The target is an amidase from Mycobacterium. The site is built mostly from loops and offers a hydrophobic patch beside a pair of glutamates.

Target sequence: MLRRCLAIVPAAGVLALAGCSQPRPVANTAAPTTEVSITAPAAPVRGNEVTIDGFAFQPASLTVTAGTTVTWTNRDEEPHTVAASDGSFHSPGMGTGATFTHTFAAAGTFDYVCSIHPMMRGTVVVTG

Starting design, a 64-residue helical minibinder: EKREKLYDIFKKLYKEVMGEEIDDDFYSYIDNFFNVYKEMGNISDEKIIRYFYRFLKEYAKRRQ

Predicted structure:
Amino acid sequence: MLRRCLAIVPAAGVLALAGCSQPRPVANTAAPTTEVSITAPAAPVRGNEVTIDGFAFQPASLTVTAGTTVTWTNRDEEPHTVAASDGSFHSPGMGTGATFTHTFAAAGTFDYVCSIHPMMRGTVVVTG
Amino acid sequence: EKREKLYDIFKKLYKEVMGEEIDDDFYSYIDNFFNVYKEMGNISDEKIIRYFYRFLKEYAKRRQ
Repeated sequence: MLRRCLAIVPAAGVLALAGCSQPRPVANTAAPTTEVSITAPAAPVRGNEVTIDGFAFQPASLTVTAGTTVTWTNRDEEPHTVAASDGSFHSPGMGTGATFTHTFAAAGTFDYVCSIHPMMRGTVVVTG
Repeated sequence: EKREKLYDIFKKLYKEVMGEEIDDDFYSYIDNFFNVYKEMGNISDEKIIRYFYRFLKEYAKRRQ
């Protein structure tokens, strides 16, 4: 498969970029469809990570299995918190680059907010 | 006393940005804001005011 998988071809498809190119080498097939990404939605969800950026939890809804430890990272200059609406977890004030973790032992839906910014809402959905 | 002065500034900023008086439910967020900043410590009043203002602008935008 050497001709097809010069694996240096990025996943963002190829039109004419068959040479060693883009950071995502798509394993291109004989008829690669060039994916023109108009604007990707928010960055792909890593299974157990939430980023706080632009006064928002990203992703706003995260699905994990029971027993997963979720990590929040604040990338804003402003401090934020992670506070469960049911009171089951509450971070301290998180400055820039700070992290907070919580392990979700049981299945359920866990809504949370930033305690100082009322428009900041998130959810962790925990499946059994 | 320092908290009372910042509180007055926050009320004025809220009215200026949001075009309305602070409602009763919002005061709890201001109290939490002060408590979080006090616990973190070493954040200047100028930064506290600036961060509240940036938050208000984003908050107003999202209420549209």

Binder helix 2 lies along target P79, T81, G93, S115, I116 and P118. Helix 3 faces the acidic pair, target E77 and E78, and the patch formed by target F55, H117, P118 and M119. Both chains have an F55, so watch the labels; mutations always refer to the binder. Every structure and outcome here is a model's prediction, not a lab measurement. Each candidate is made from, and compared with, the best design so far, called the parent.

## Candidate 1: N32L, R54K, F55I

Combining N32L, R54K and F55I gives a large loss in predicted affinity. In the parent, N32 hydrogen-bonds to the backbone of target S115, R54 forms salt bridges with target E77 and E78, and binder F55 sits against the hydrophobic patch. The candidate cannot be placed reliably, so its contacts can't tell us which change is costly.

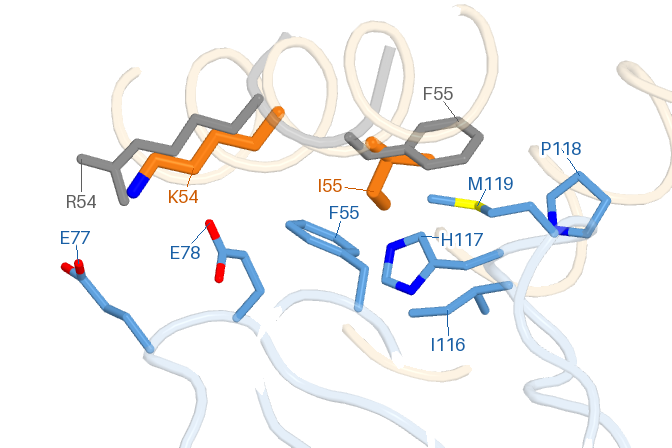
F55I and R54K laid onto the parent's pose, with old side chains gray, new ones orange, and target residues including F55, E77, E78 and H117 blue. In every panel, a dashed line is a polar contact in that particular model; the description keeps to bonds found in a majority of the models.

## Candidate 2: R54Y, F55P

R54Y with F55P is predicted to weaken binding sharply, and no convincing complex emerges. Tyrosine lacks the positive charge that suits the target glutamates, while proline removes an aromatic ring from the patch and probably distorts helix 3.

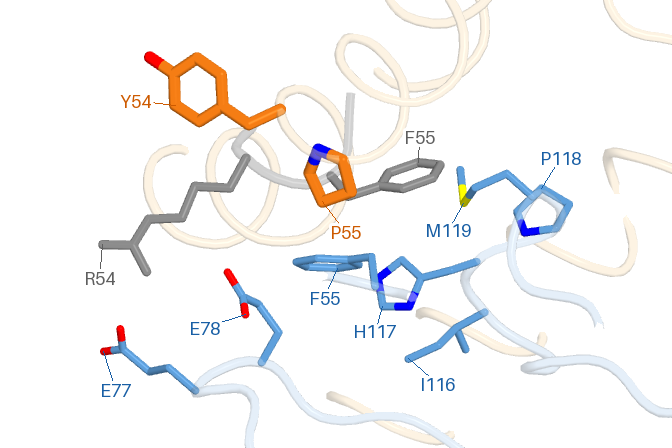
F55P and R54Y with target F55, E77, E78 and I116 through M119.

## Candidate 3: R54Y, Y59R

The modelled interface with R54Y and Y59R is much worse than the parent's. Binder Y54 only grazes target F55 and E78, with the salt bridges gone. Binder Y59 rests on target P118 and M119, but R59 hardly engages them. The likely problem is a charge taken from the acidic spot and another placed against a greasy one.

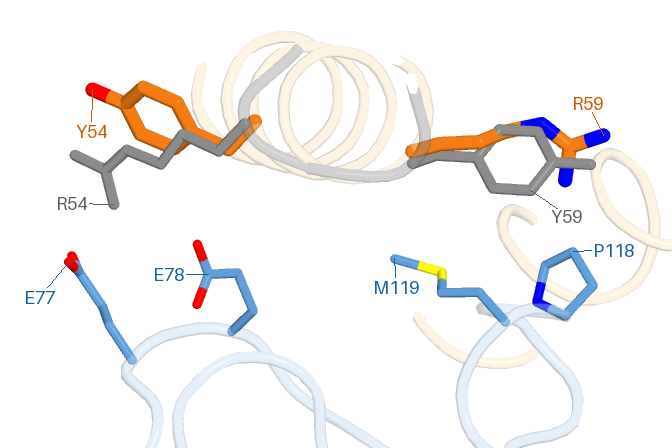
R54Y and Y59R beside target E77, E78, P118 and M119.

## Candidate 4: F26L, F55V, E58T

After F26L, F55V and E58T, the binder is expected to bind far more loosely. The parent's F26 touches target P118, and its E58 lies along target F55 and M119. There is no dependable pose to inspect, but all the replacements are smaller, and β-branched valine and threonine are relatively poor helix formers.

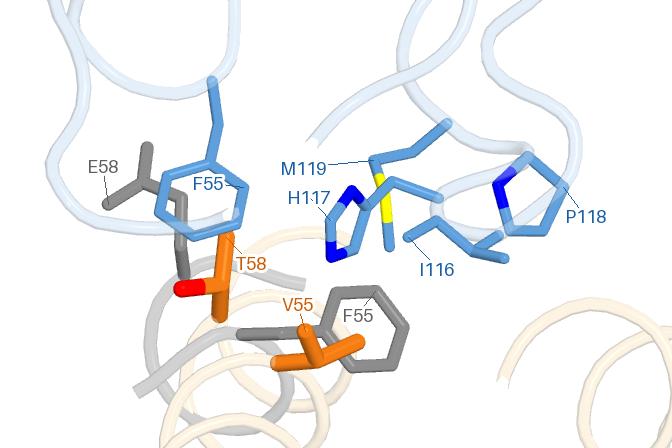
F55V and E58T facing target F55 and I116 through M119.

## Candidate 5: V36I, F55M, E58Q

With V36I, F55M and E58Q, the predicted interaction is weakened. Binder I36 keeps target T81 and I116 and adds G93, while binder Y29 gains target H117. However, binder M55 misses target P118 and M119, and binder Q58 also loses that methionine. Thinner coverage of the patch plausibly outweighs the gains.

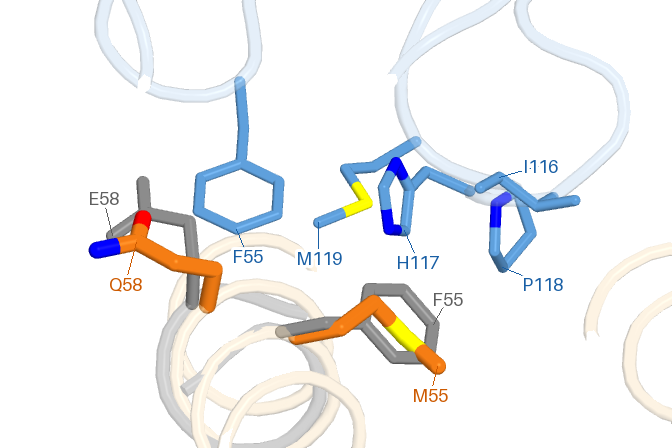
F55M and E58Q near target F55, H117, P118 and M119.

## Candidate 6: F26M, Y51D

The predicted consequence of F26M and Y51D is stronger binding, so both mutations carry forward in a new parent.

Locally, that is surprising. Binder M26 only brushes target P118. Binder Y51 hydrogen-bonds to target E77 and lies against target E77, E78 and P79, whereas D51 keeps only the E78 contact, bringing like charges close together.

The gains appear elsewhere: binder K47 now hydrogen-bonds to the backbone of target E77, and binder Y29 reaches target H117. Removing bulky rings may let the helices settle differently, but neither mutation can be credited alone.

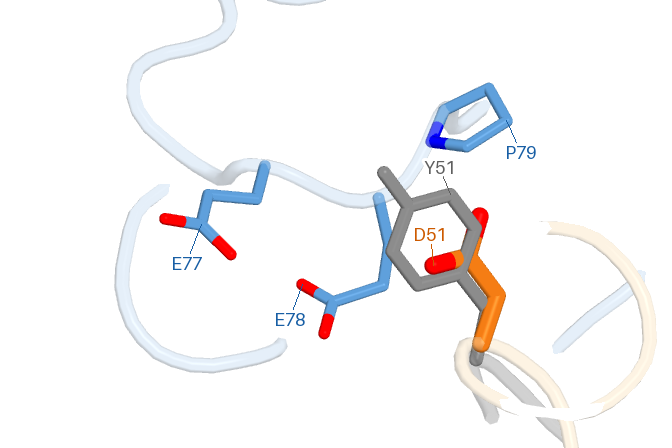
Y51D beside target E77, E78 and P79.

## Candidate 7: Y37F, E58D, Y59F

Y37F, E58D and Y59F bring a steep drop in predicted affinity. In the parent, Y37 covers target P79, while binder E58 and Y59 share target M119. The mutations merely remove hydroxyls and shorten an acid, yet no reliable pose remains. The parent's contacts don't explain so large an effect.

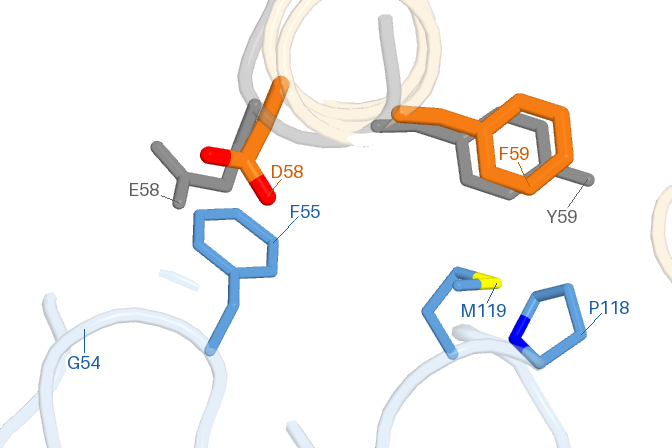
E58D and Y59F with target G54, F55, P118 and M119.

## Candidate 8: N32Q, F33H, E58Q

The calculation has N32Q, F33H and E58Q weakening binding greatly. Binder Q32 loses the backbone hydrogen bond to target S115, perhaps because its amide extends too far. Binder H33 still meets target I116, though with a more polar ring. Binder Q58 again misses target M119, and binder Y29 leaves target H117.

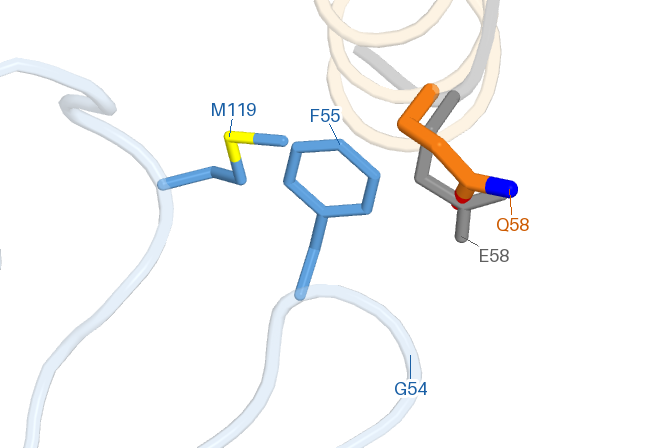
E58Q near target G54, F55 and M119.

## Candidate 9: R54L, F55Y

For R54L with F55Y, the computed interface is far poorer than the parent's. Leucine cannot form the salt bridges and scarcely reaches target E78. Binder Y55 keeps target F55 and H117 but loses target P118 and M119, and binder Y29 and Y59 shed contacts too. Keeping an aromatic ring at binder position 55 is not enough in this combination.

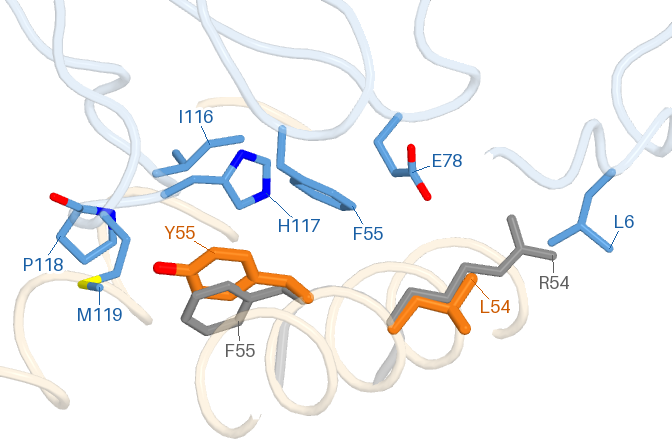
F55Y and R54L, with the parent laid onto the new pose, near target F55, E78 and I116 through M119.

## Candidate 10: Y29F, M40R, F55A

With Y29F, M40R and F55A, much looser binding is expected. Binder F29 loses target I116 and H117, binder R40 keeps target P79 but not G93, and binder A55 only skims target H117 and M119. The hydrogen bond from binder K47 also disappears. Alanine probably leaves a gap over the patch, though the other mutations may contribute.

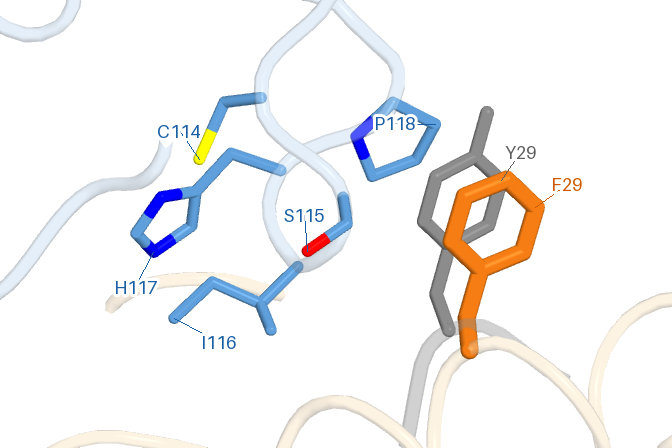
Y29F against target C114 through P118.

## Candidate 11: D51S, F55P, R62L

In the D51S, F55P, R62L candidate, the modelled interaction is severely weakened, with no trustworthy placement. Serine removes a like charge near target E78, but proline again threatens helix 3. The parent's R62 hydrogen-bonds to the backbone of target G54 and F55, which a leucine side chain cannot do.

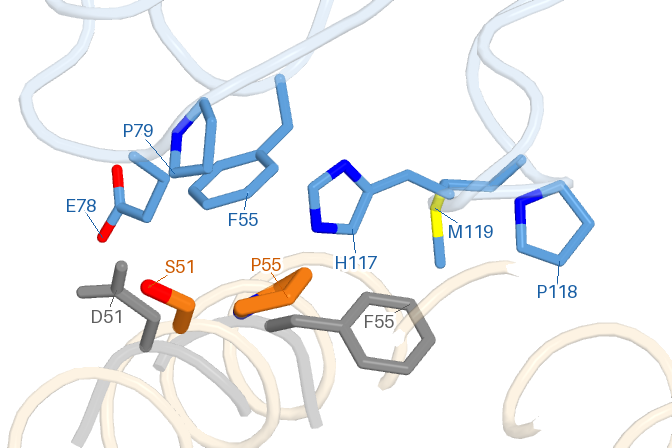
F55P and D51S with target F55, E78, P79 and H117 through M119.

## Candidate 12: Y37V, K47E, F55P

The computed result of Y37V, K47E and F55P is much weaker binding. The pose is uncertain, as in the earlier proline candidates. In addition, valine offers less surface for target P79, and glutamate swaps a hydrogen-bond donor for a negative charge beside target E77.

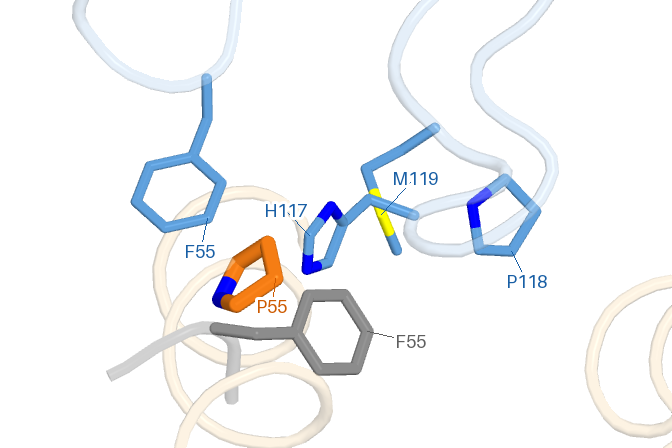
F55P facing target F55, H117, P118 and M119.

## Candidate 13: V36H, R62V

V36H with R62V causes a large fall in predicted affinity. Binder H36 gains a hydrogen bond to target S115 but gives up target T81. Binder V62 retains only target M119, losing the backbone hydrogen bonds, and binder F55 separates from target F55. The new polar contact apparently cannot compensate.

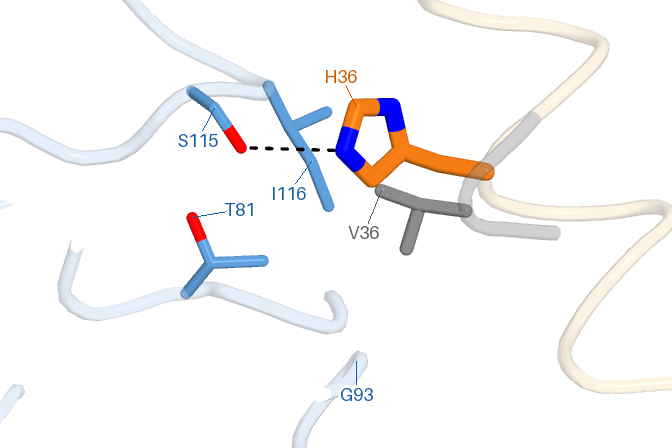
V36H among target T81, G93, S115 and I116.

## Candidate 14: N32M, R54E, E58N

N32M, R54E and E58N are predicted to weaken binding substantially. Binder E54 replaces the salt bridges with a negative charge close to target E78, which is probably repulsive. Meanwhile, binder M32 loses the hydrogen bond to target S115, and the shorter binder N58 misses target M119.

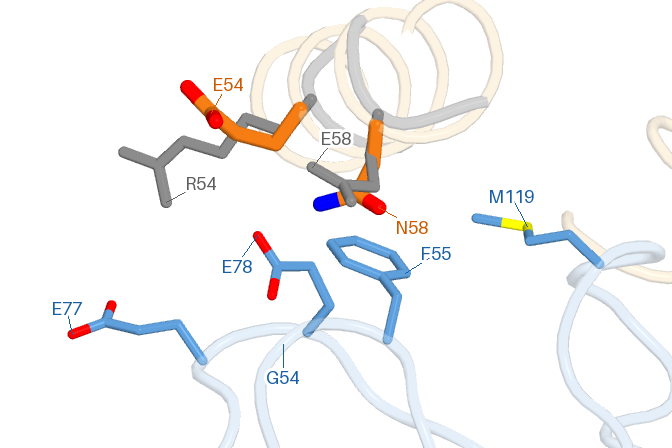
E58N and R54E near target G54, F55, E77, E78 and M119.

## Candidate 15: N32D, R62Y

With N32D and R62Y, the predicted interface is worse than the parent's. Binder D32 loses the bond to the target S115 backbone, consistent with asparagine acting as the donor. Binder Y62 still leans on target M119 but doesn't reproduce arginine's hydrogen bonds to target G54 and F55.

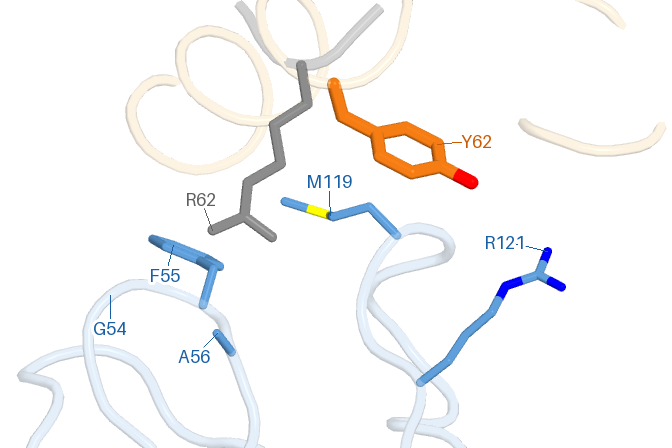
R62Y beside target G54, F55, A56, M119 and R121.

## Candidate 16: M26V, R62M

After M26V and R62M, the binder is expected to hold on far less tightly. Binder V26 drops an already marginal contact with target P118. Binder M62 reaches target M119 but lacks arginine's hydrogen-bonding tip, suggesting that a long side chain alone is insufficient there.

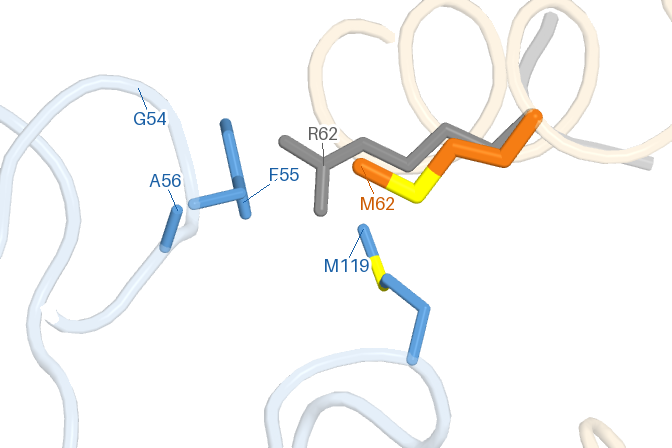
R62M with target G54, F55, A56 and M119.

## Candidate 17: D51Y, R62N

With D51Y and R62N, the computed interaction is greatly weakened. The restored binder Y51 recovers its original contacts with target E77, E78 and P79, but binder K47 loses its hydrogen bond and binder Y29 loses target H117. Binder N62 keeps only target M119, probably being too short to reach the backbone that arginine binds. Either mutation could contribute.

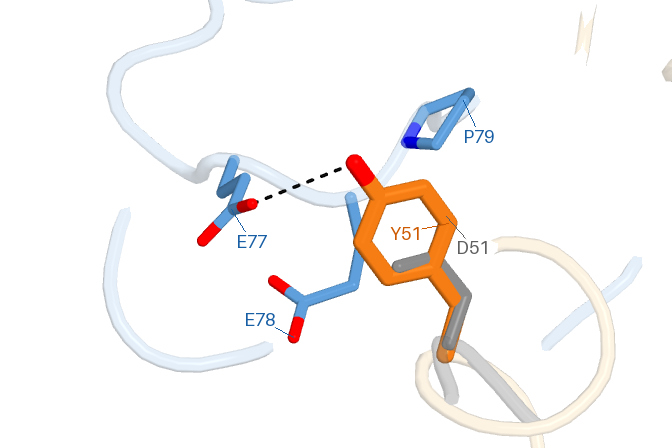
D51Y beside target E77, E78 and P79.

## Candidate 18: Y7F, D25E, S28K

The predicted effect of Y7F, D25E and S28K is stronger binding, and this candidate becomes the parent. Binder position 7 is in helix 1, and positions 25 and 28 are in helix 2. None makes a persistent target contact before or after, so contacts don't explain the gain. Glutamate and lysine favor helices more than aspartate and serine do, so a steadier helix 2 is one possibility.

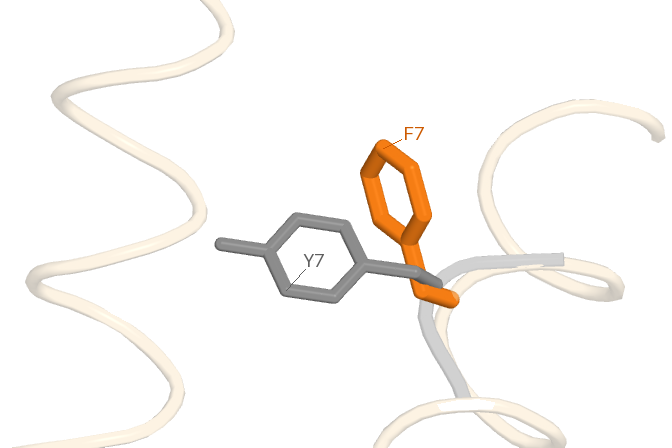
Y7F, with no target residue near enough to draw.

## Candidate 19: F55L, R62G

F55L with R62G produces a large loss in predicted affinity. Binder L55 touches only target H117, binder G62 makes no lasting contact, and binder Y29 loses target S115, I116 and H117. Leucine seems unable to span the patch as phenylalanine does, while glycine has no side chain to replace arginine's.

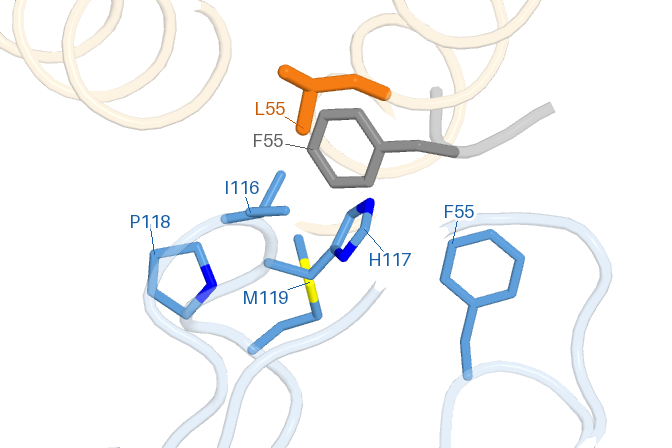
F55L facing target F55 and I116 through M119.

## What this target wants

The best design is candidate 18, carrying Y7F, D25E, F26M, S28K and Y51D. Its predicted binding is far better than the starting design's, and its interface is modelled with confidence.

Final sequence: EKREKLFDIFKKLYKEVMGEEIDDEMYKYIDNFFNVYKEMGNISDEKIIRDFYRFLKEYAKRRQ

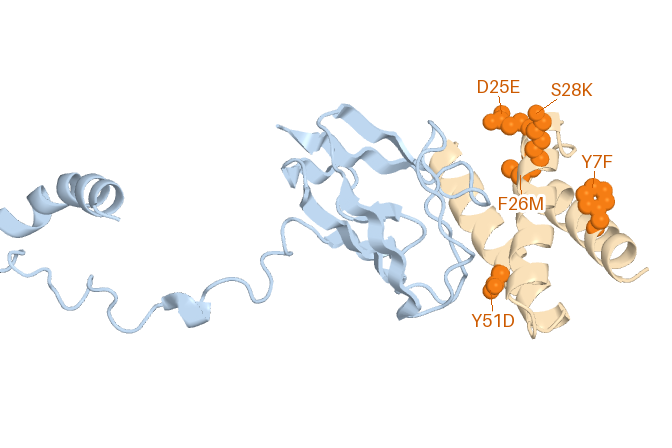
The final complex, with the target pale blue, the binder pale orange and side chains that differ from the start as orange spheres.

The predictions favor a helix 3 with phenylalanine at binder position 55 over the hydrophobic patch, arginine at 54 pairing with target E77 and E78, and arginine at 62 bonding to the backbone of target G54 and F55. Every candidate that changes one of these fares worse, although no mutation is tested alone. Binder E58 and Y59 add cover over target M119, and binder K47 reaches the target E77 backbone in the improved designs.

On helix 2, the favored arrangement keeps binder N32 as a short amide for the target S115 backbone. Aromatic or hydrophobic side chains at binder positions 29, 33, 36, 37 and 40 cover the loops around target P79 and I116. The room for improvement appears at binder positions 26 and 51, where aromatic rings are dispensable when replaced together, and at positions away from the target.

The predictions argue against proline in helix 3, smaller side chains over the patch, a neutral or acidic residue at binder position 54, and replacements that sacrifice the hydrogen bonds to the target's backbone.